# Swapping side chains on a minibinder for a DUF488 protein

The target is a bacterial DUF488 domain-containing protein. The site is a mostly helical surface where aromatic and other nonpolar side chains lie among charged ones.

Target sequence: MPQVNRLKLPSASAKQQVVRQGLWNDGRTAESADFFTIGYTGRKTEELLETLRSAGVRTLLDVRQTPVSMYRPELSKSNLRQLVESYGMLYVHMPELGVPRDIRAKAIETGSRDAIWEWYDEYVVDPYLRMNLHHFLNSVEHPVAMMCVEIDPAECHRHRLFLALEGMGLRGFDL

Starting minibinder: NNLEKLLEFAAAQKKAFKEFYEERKDKVSPEEFEKRMRHIAAIGYSGLKLKEKDLGVSLGISAEEFYKYLMSN

Here is the predicted structure of the unmutated complex.
Amino acid sequence: MPQVNRLKLPSASAKQQVVRQGLWNDGRTAESADFFTIGYTGRKTEELLETLRSAGVRTLLDVRQTPVSMYRPELSKSNLRQLVESYGMLYVHMPELGVPRDIRAKAIETGSRDAIWEWYDEYVVDPYLRMNLHHFLNSVEHPVAMMCVEIDPAECHRHRLFLALEGMGLRGFDL
Amino acid sequence: NNLEKLLEFAAAQKKAFKEFYEERKDKVSPEEFEKRMRHIAAIGYSGLKLKEKDLGVSLGISAEEFYKYLMSN
Repeated sequence: MPQVNRLKLPSASAKQQVVRQGLWNDGRTAESADFFTIGYTGRKTEELLETLRSAGVRTLLDVRQTPVSMYRPELSKSNLRQLVESYGMLYVHMPELGVPRDIRAKAIETGSRDAIWEWYDEYVVDPYLRMNLHHFLNSVEHPVAMMCVEIDPAECHRHRLFLALEGMGLRGFDL
Repeated sequence: NNLEKLLEFAAAQKKAFKEFYEERKDKVSPEEFEKRMRHIAAIGYSGLKLKEKDLGVSLGISAEEFYKYLMSN
């Protein structure tokens, strides 16, 4: 059963979410955001979906190269699409906005994520902005939340997209 | 008309792709370069599919056919 509690007091999970968002989003508000990002590690699946719904997200954009979760199969692509749609949102998967396996493997070998971020900026962010951004923003229901695995946006390629979109004048909010 | 708009979009994608190609050629091995340009082409193809949905028309081409179009002179 969905949560039907009419009390407005935040739950323990809601309090944790507020603290995280405060740390990530200095000076930003969800109400003024043009777009969102979100990660699912450490969140219950219901918490993930309710966070998206409460923010007014219309489209969840899955930016995982490989949209599979062995430990949480409900977060694999087809299962996740069904859940997202049951909450009244749209689901879109763009594996081309993910990090290819060979690039991830190089980061493991070198012990540095900086090479991933440099590659991602050059081969994903720059082409995406120059080829697709304006069209994409006009073609899907807004606001969009870009989703990947890591709870902390700084640990994930979604943050490269976040920074680039803000550089273009859009206002982001990390959920 | 919407087919003409779709063809104009595809041509703009090709122009952008050629710029990416020139900016990045000769910086990595030929095998790595092709892999990277195919990734950029996949980004372009995703955009084409969104534009097709928005306009209600389709070129009916595969990702591989689109890549060949982007690479053509």

All structures and binding outcomes here are predictions, with no affinity measurements behind them.

The binder has 73 residues, so any residue numbered higher belongs to the target. Binder helix 1 runs past target P127, R130 and M131, while helix 2 stretches from around D102 to H135. Each round makes two swaps in the running best, initially the starting design.

## Round 1: F20L and L50F

With F20L and L50F, predicted association with the target improves. On helix 1, the smaller L20 keeps the phenylalanine's contacts with P127, R130 and M131. On helix 2, F50 loses a backbone hydrogen bond to H135 but still lies against it, and also reaches V92 and M94.

The ring may cover this nonpolar patch better, though neither swap is tested alone. Both carry forward.

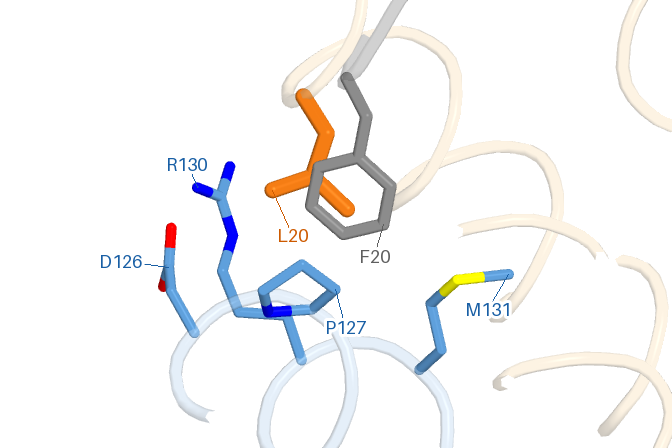
F20L near target D126, P127, R130 and M131, with the old side chain gray, the new one orange and target residues blue. The close-ups each come from a single predicted structure, whose polar contacts are dashed; the text follows the consensus of the predictions, so the two can differ.

## Round 2: Q13V and A16V

For the Q13V and A16V variant, predicted affinity rises. V13 stays against M131 but gives up glutamine's hydrogen bond to N132. V16 meets R130 and M131 as alanine does, perhaps more snugly with its extra carbons. Both helix 1 swaps join the running best.

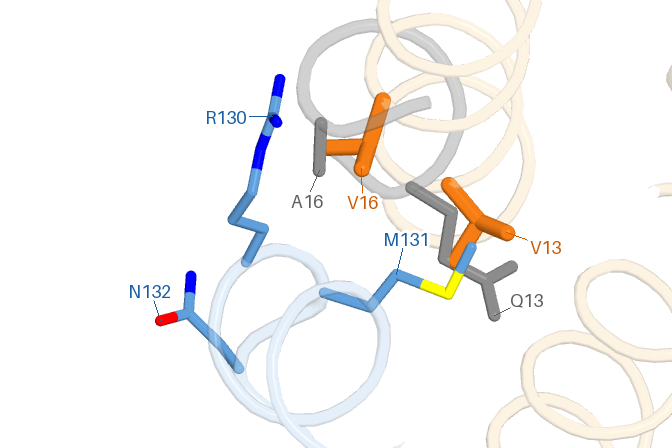
A16V and Q13V beside target R130, M131 and N132.

## Round 3: D26K and A63E

Consider D26K and A63E: computed affinity is lowered. Neither loop position 26 nor helix 3 position 63 steadily touches the target, before or after. Binder F9 and K51 lose contact with F136, but the contacts do not reveal why. The pair is dropped.

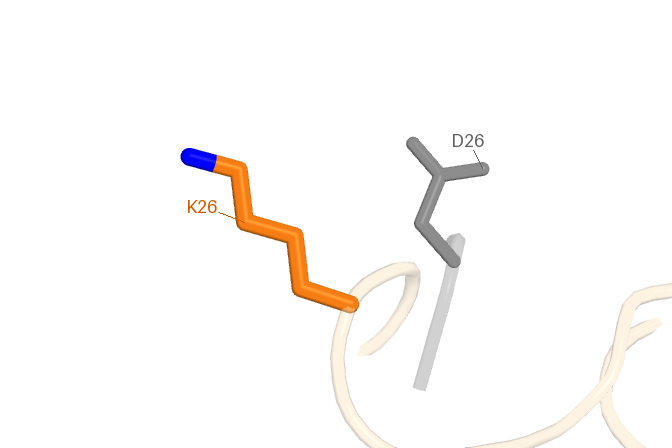
D26K, with no target residue close enough to draw.

## Round 4: L20I and R24N

L20I with R24N is predicted to be highly unfavorable for binding. I20 retains contact with P127 and R130. On helix 1, R24 forms salt bridges with E122 and D126, hydrogen bonds to the E122 backbone and rests against Y123. The short, neutral N24 manages only a hydrogen bond to Y123.

Losing that network is the likely cost, and the running best stands.

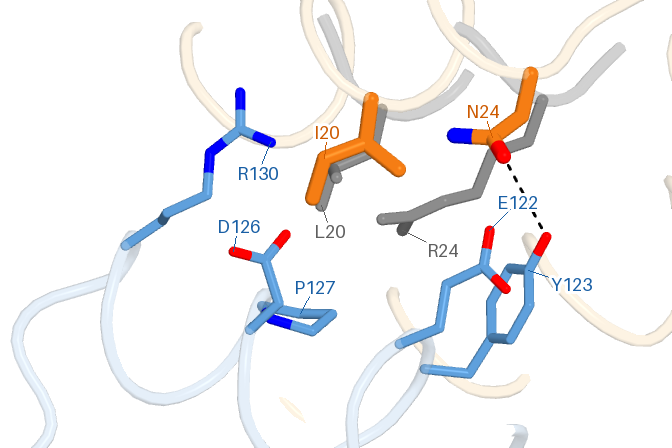
R24N and L20I among target E122, Y123, D126, P127 and R130.

## Round 5: E23V and R36S

With E23V and R36S, modelled association deteriorates sharply. V23 escapes glutamate's like-charge neighbor D126 but forfeits its salt bridge to R130. On helix 2, R36 pairs with D102 and lies across I103, W119 and Y123, whereas little S36 reaches only Y123.

Lost charge pairing and lost packing could both contribute. Neither swap is kept.

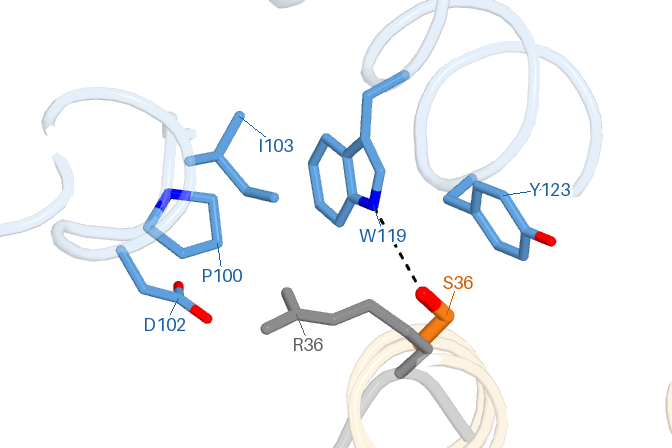
R36S facing target D102, I103, W119 and Y123.

## Round 6: F17Y and R36Y

For the F17Y and R36Y variant, expected affinity stays about level. Either ring at position 17 only grazes M131. Y36 loses the D102 salt bridge but preserves contact with I103, W119 and Y123, suggesting that covering this patch matters more than carrying a charge. The running best is unchanged.

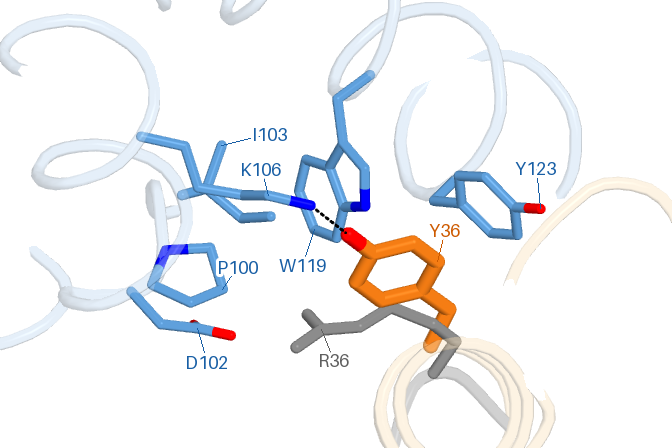
R36Y near target D102, I103, W119 and Y123.

## Round 7: V16Y and L20G

Take V16Y and L20G: predicted affinity is reduced. Y16 adds a hydrogen bond to D126 and contact with P127, but G20 has no side chain to meet P127 and R130. Binder E19 also loses its salt bridge to R130. Glycine tends to destabilize helices, which may add to the cost. Both swaps are discarded.

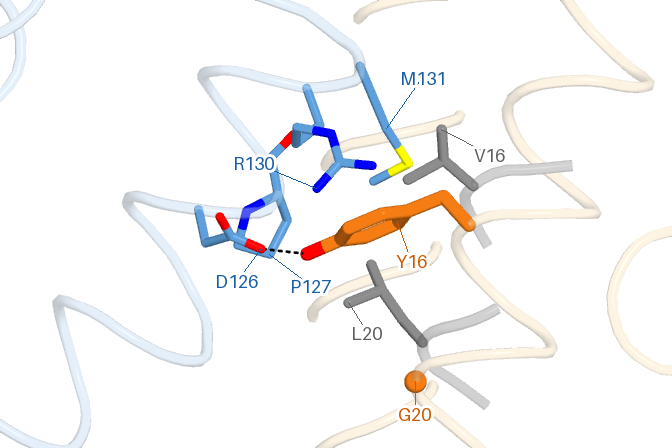
V16Y and L20G alongside target D126, P127, R130 and M131.

## Round 8: A42E and I43V

A42E with I43V is strongly unfavorable for computed binding. On helix 2, A42 just brushes E96, and its replacement brings a negative charge to that acidic neighborhood without finding a partner. The shorter V43 keeps Y128 and gains M131 but lets go of E96 and V124.

Repulsion, looser packing or both may be responsible. The pair is set aside.

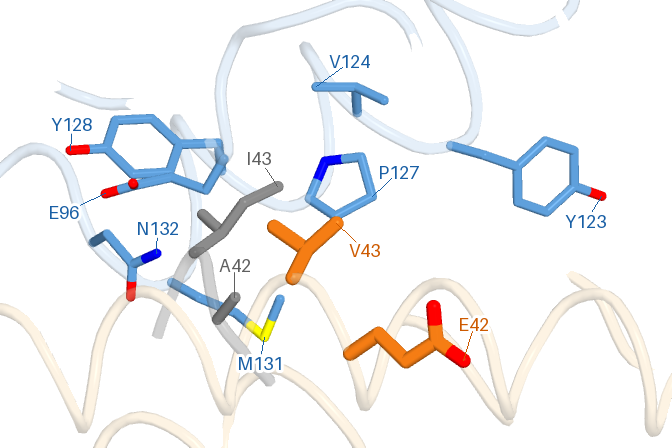
I43V and A42E near target E96, V124, Y128 and M131.

## Round 9: E23L and R24Y

With E23L and R24Y, predicted association weakens greatly. L23 cannot form glutamate's salt bridge to R130, and binder E19 loses its own as well. Y24 still leans on E122 and Y123, but without arginine's salt bridges or its hydrogen bond to the target backbone. Packing alone seems a poor match for this charged stretch, and neither swap stays.

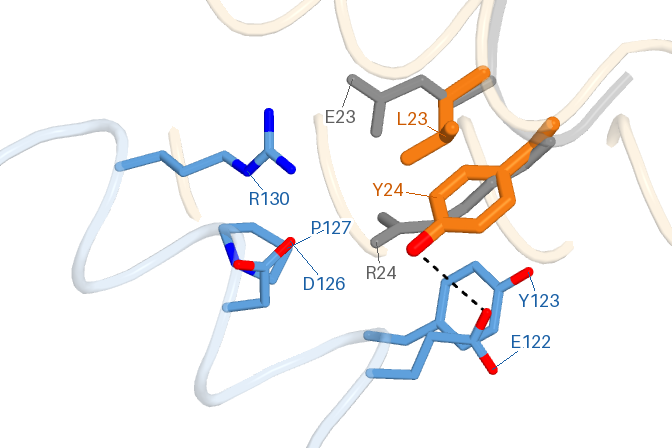
R24Y and E23L beside target E122, Y123, D126 and R130.

## Round 10: V13M and K51F

For the V13M and K51F variant, modelled affinity roughly holds. M13 touches M131 just as valine does, while position 51 on helix 2 trades F136 for H135. Binder F9 also shifts to H135. The added nonpolar bulk appears to rearrange contacts without net benefit, so the running best remains.

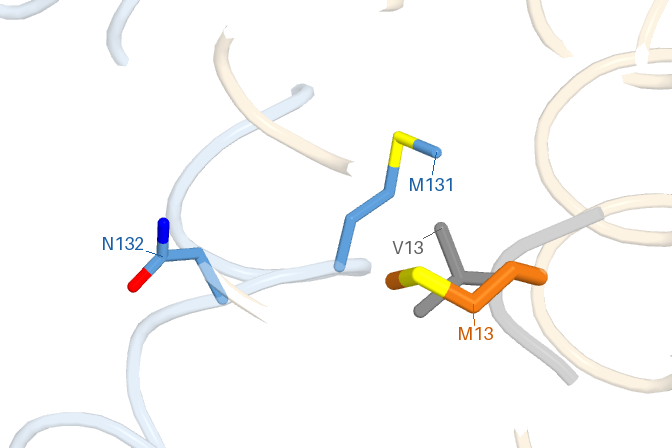
V13M next to target M131 and N132.

## Round 11: L20M and R24Y

Consider L20M and R24Y: expected affinity is much lower. M20 preserves leucine's contacts with P127 and R130, while Y24 again keeps the packing and loses the polar interactions. E23 is retained this time, which strengthens the case that replacing R24 is costly. Both swaps are dropped.

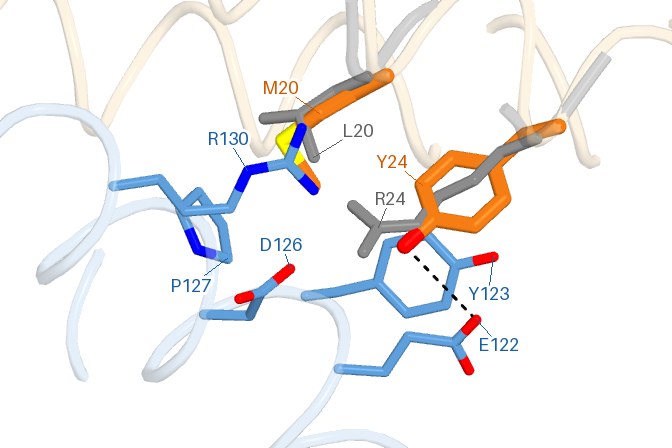
R24Y and L20M with target E122, Y123, D126, P127 and R130.

## Round 12: E19D and G44A

E19D with G44A is predicted to be very unfavorable for binding. On helix 1, D19 keeps the charge but is one carbon shorter, and the R130 salt bridge disappears. On helix 2, A44 sets a methyl group against M131, which glycine only skims.

Insufficient reach or crowding could explain the drop, and this round cannot separate them. Neither swap carries forward.

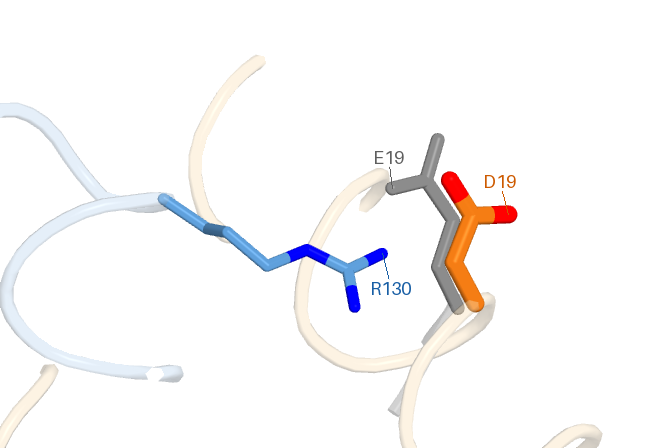
E19D opposite target R130.

## Round 13: F9W and H39V

With F9W and H39V, computed association deteriorates markedly. On helix 1, F9 sits against L133 and F136, whereas the larger W9 makes only glancing contacts. On helix 2, H39 hydrogen bonds to the E96 backbone and touches E96, P100 and W119. Valine's side chain cannot hydrogen bond and keeps only W119. Either loss could matter, and the pair is rejected.

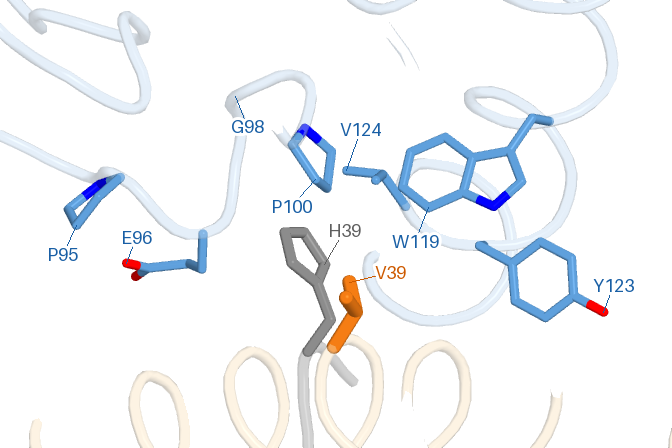
H39V near target E96, P100 and W119.

## Round 14: V13Q and A63E

For the V13Q and A63E variant, predicted affinity rises. The restored Q13 lies against M131 and hydrogen bonds to its backbone, which valine's side chain cannot do. Binder F17 and L20 also regain contact with M131.

E63 still has no steady target partner, so a better fit around M131 is plausible, although neither swap is isolated. Both enter the running best.

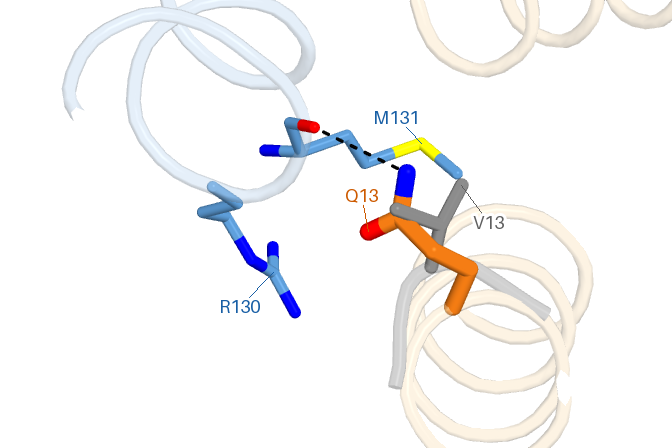
V13Q beside target R130 and M131.

## Round 15: E23Q and R36L

Take E23Q and R36L: modelled affinity is greatly reduced. Neutral Q23 exchanges the R130 salt bridge for a hydrogen bond. L36 keeps W119 and Y123 but loses D102 and, unlike the earlier tyrosine, I103. Weaker charge pairing and incomplete coverage may both count. The running best stands.

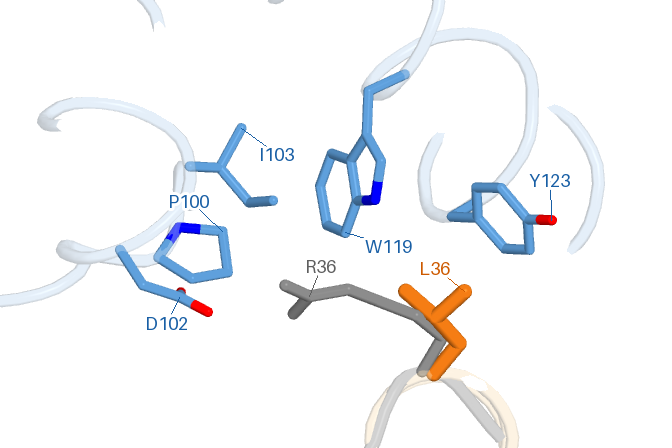
R36L facing target D102, I103, W119 and Y123.

## Round 16: L20N and R24F

L20N with R24F is highly unfavorable for predicted binding. This binder cannot be placed reliably on the target, so there are no new contacts to interpret. Chemically, N20 makes a nonpolar contact position polar, and F24 removes the charge that pairs with D126. Neither is kept.

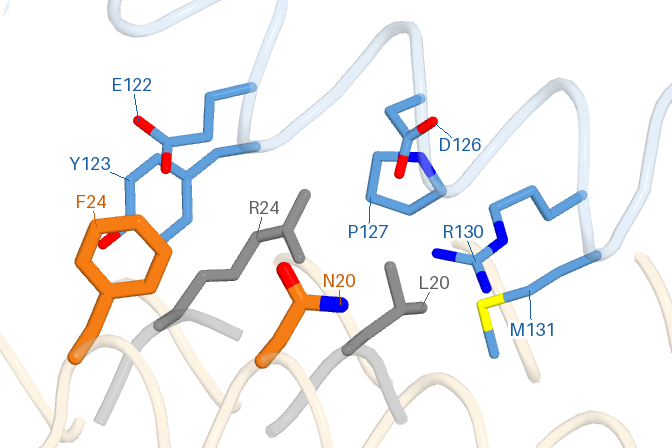
R24F and L20N with target E122, Y123, D126, P127, R130 and M131.

## Round 17: R24A and F50H

With R24A and F50H, predicted association worsens steeply. A24 loses all of arginine's steady contacts. F50 spans M94, N132, H135, F136 and S139, while the smaller, more polar H50 keeps only M94 and adds a hydrogen bond to E96. Two separate parts of the interface seem to weaken at once, and the pair is dropped.

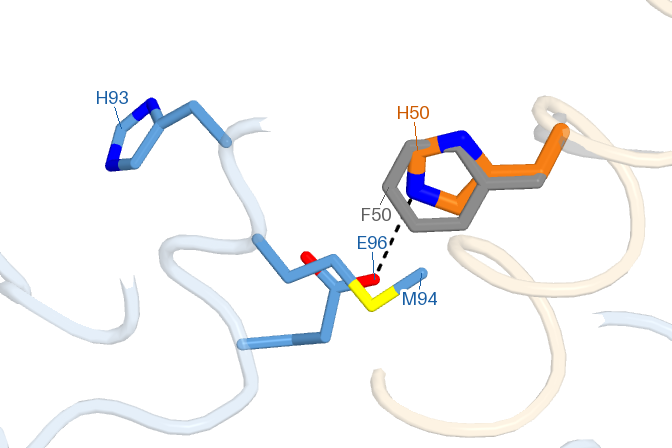
F50H near target H93, M94 and E96, with the old binder laid onto the new pose.

## The final design: A16V, F20L, L50F and A63E

The overall best comes from round 14 and is predicted to bind far better than the start. It carries four net swaps, since position 13 returns to glutamine.

Final sequence: NNLEKLLEFAAAQKKVFKELYEERKDKVSPEEFEKRMRHIAAIGYSGLKFKEKDLGVSLGISEEEFYKYLMSN

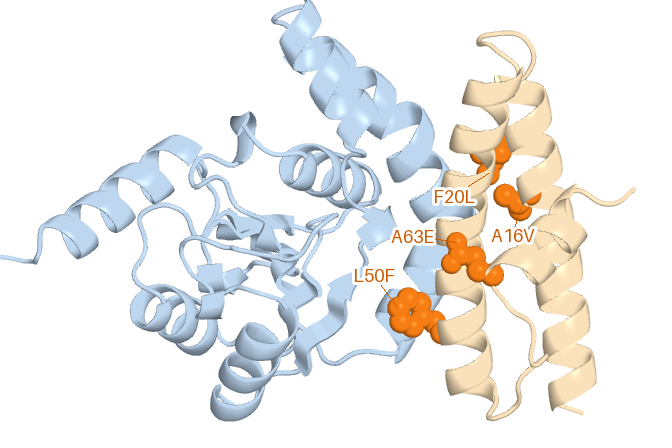
The final complex, with the target pale blue, the binder pale orange and side chains that differ from the start as orange spheres.

## What this target wants

Because swaps come in pairs, preferences at single positions are inferences. On helix 1, the predictions favor long charged side chains: R24 for target D126 and the E122 backbone, and E19 and E23 for R130. Every variant replacing one of these fares far worse. Nearby, they favor Q13 hydrogen bonding to M131, with the nonpolar V16 and L20 together covering P127, R130 and M131.

On helix 2, the predictions favor arginine or tyrosine at 36 to span I103, W119 and Y123. They also favor H39 at the E96 backbone, I43 against V124 and Y128, and a nonpolar ring at 50 between M94 and H135.

The models argue against shrinking these contact residues or putting glycine at 20 and, less certainly, against glutamate at 42 or extra bulk at 9 and 44.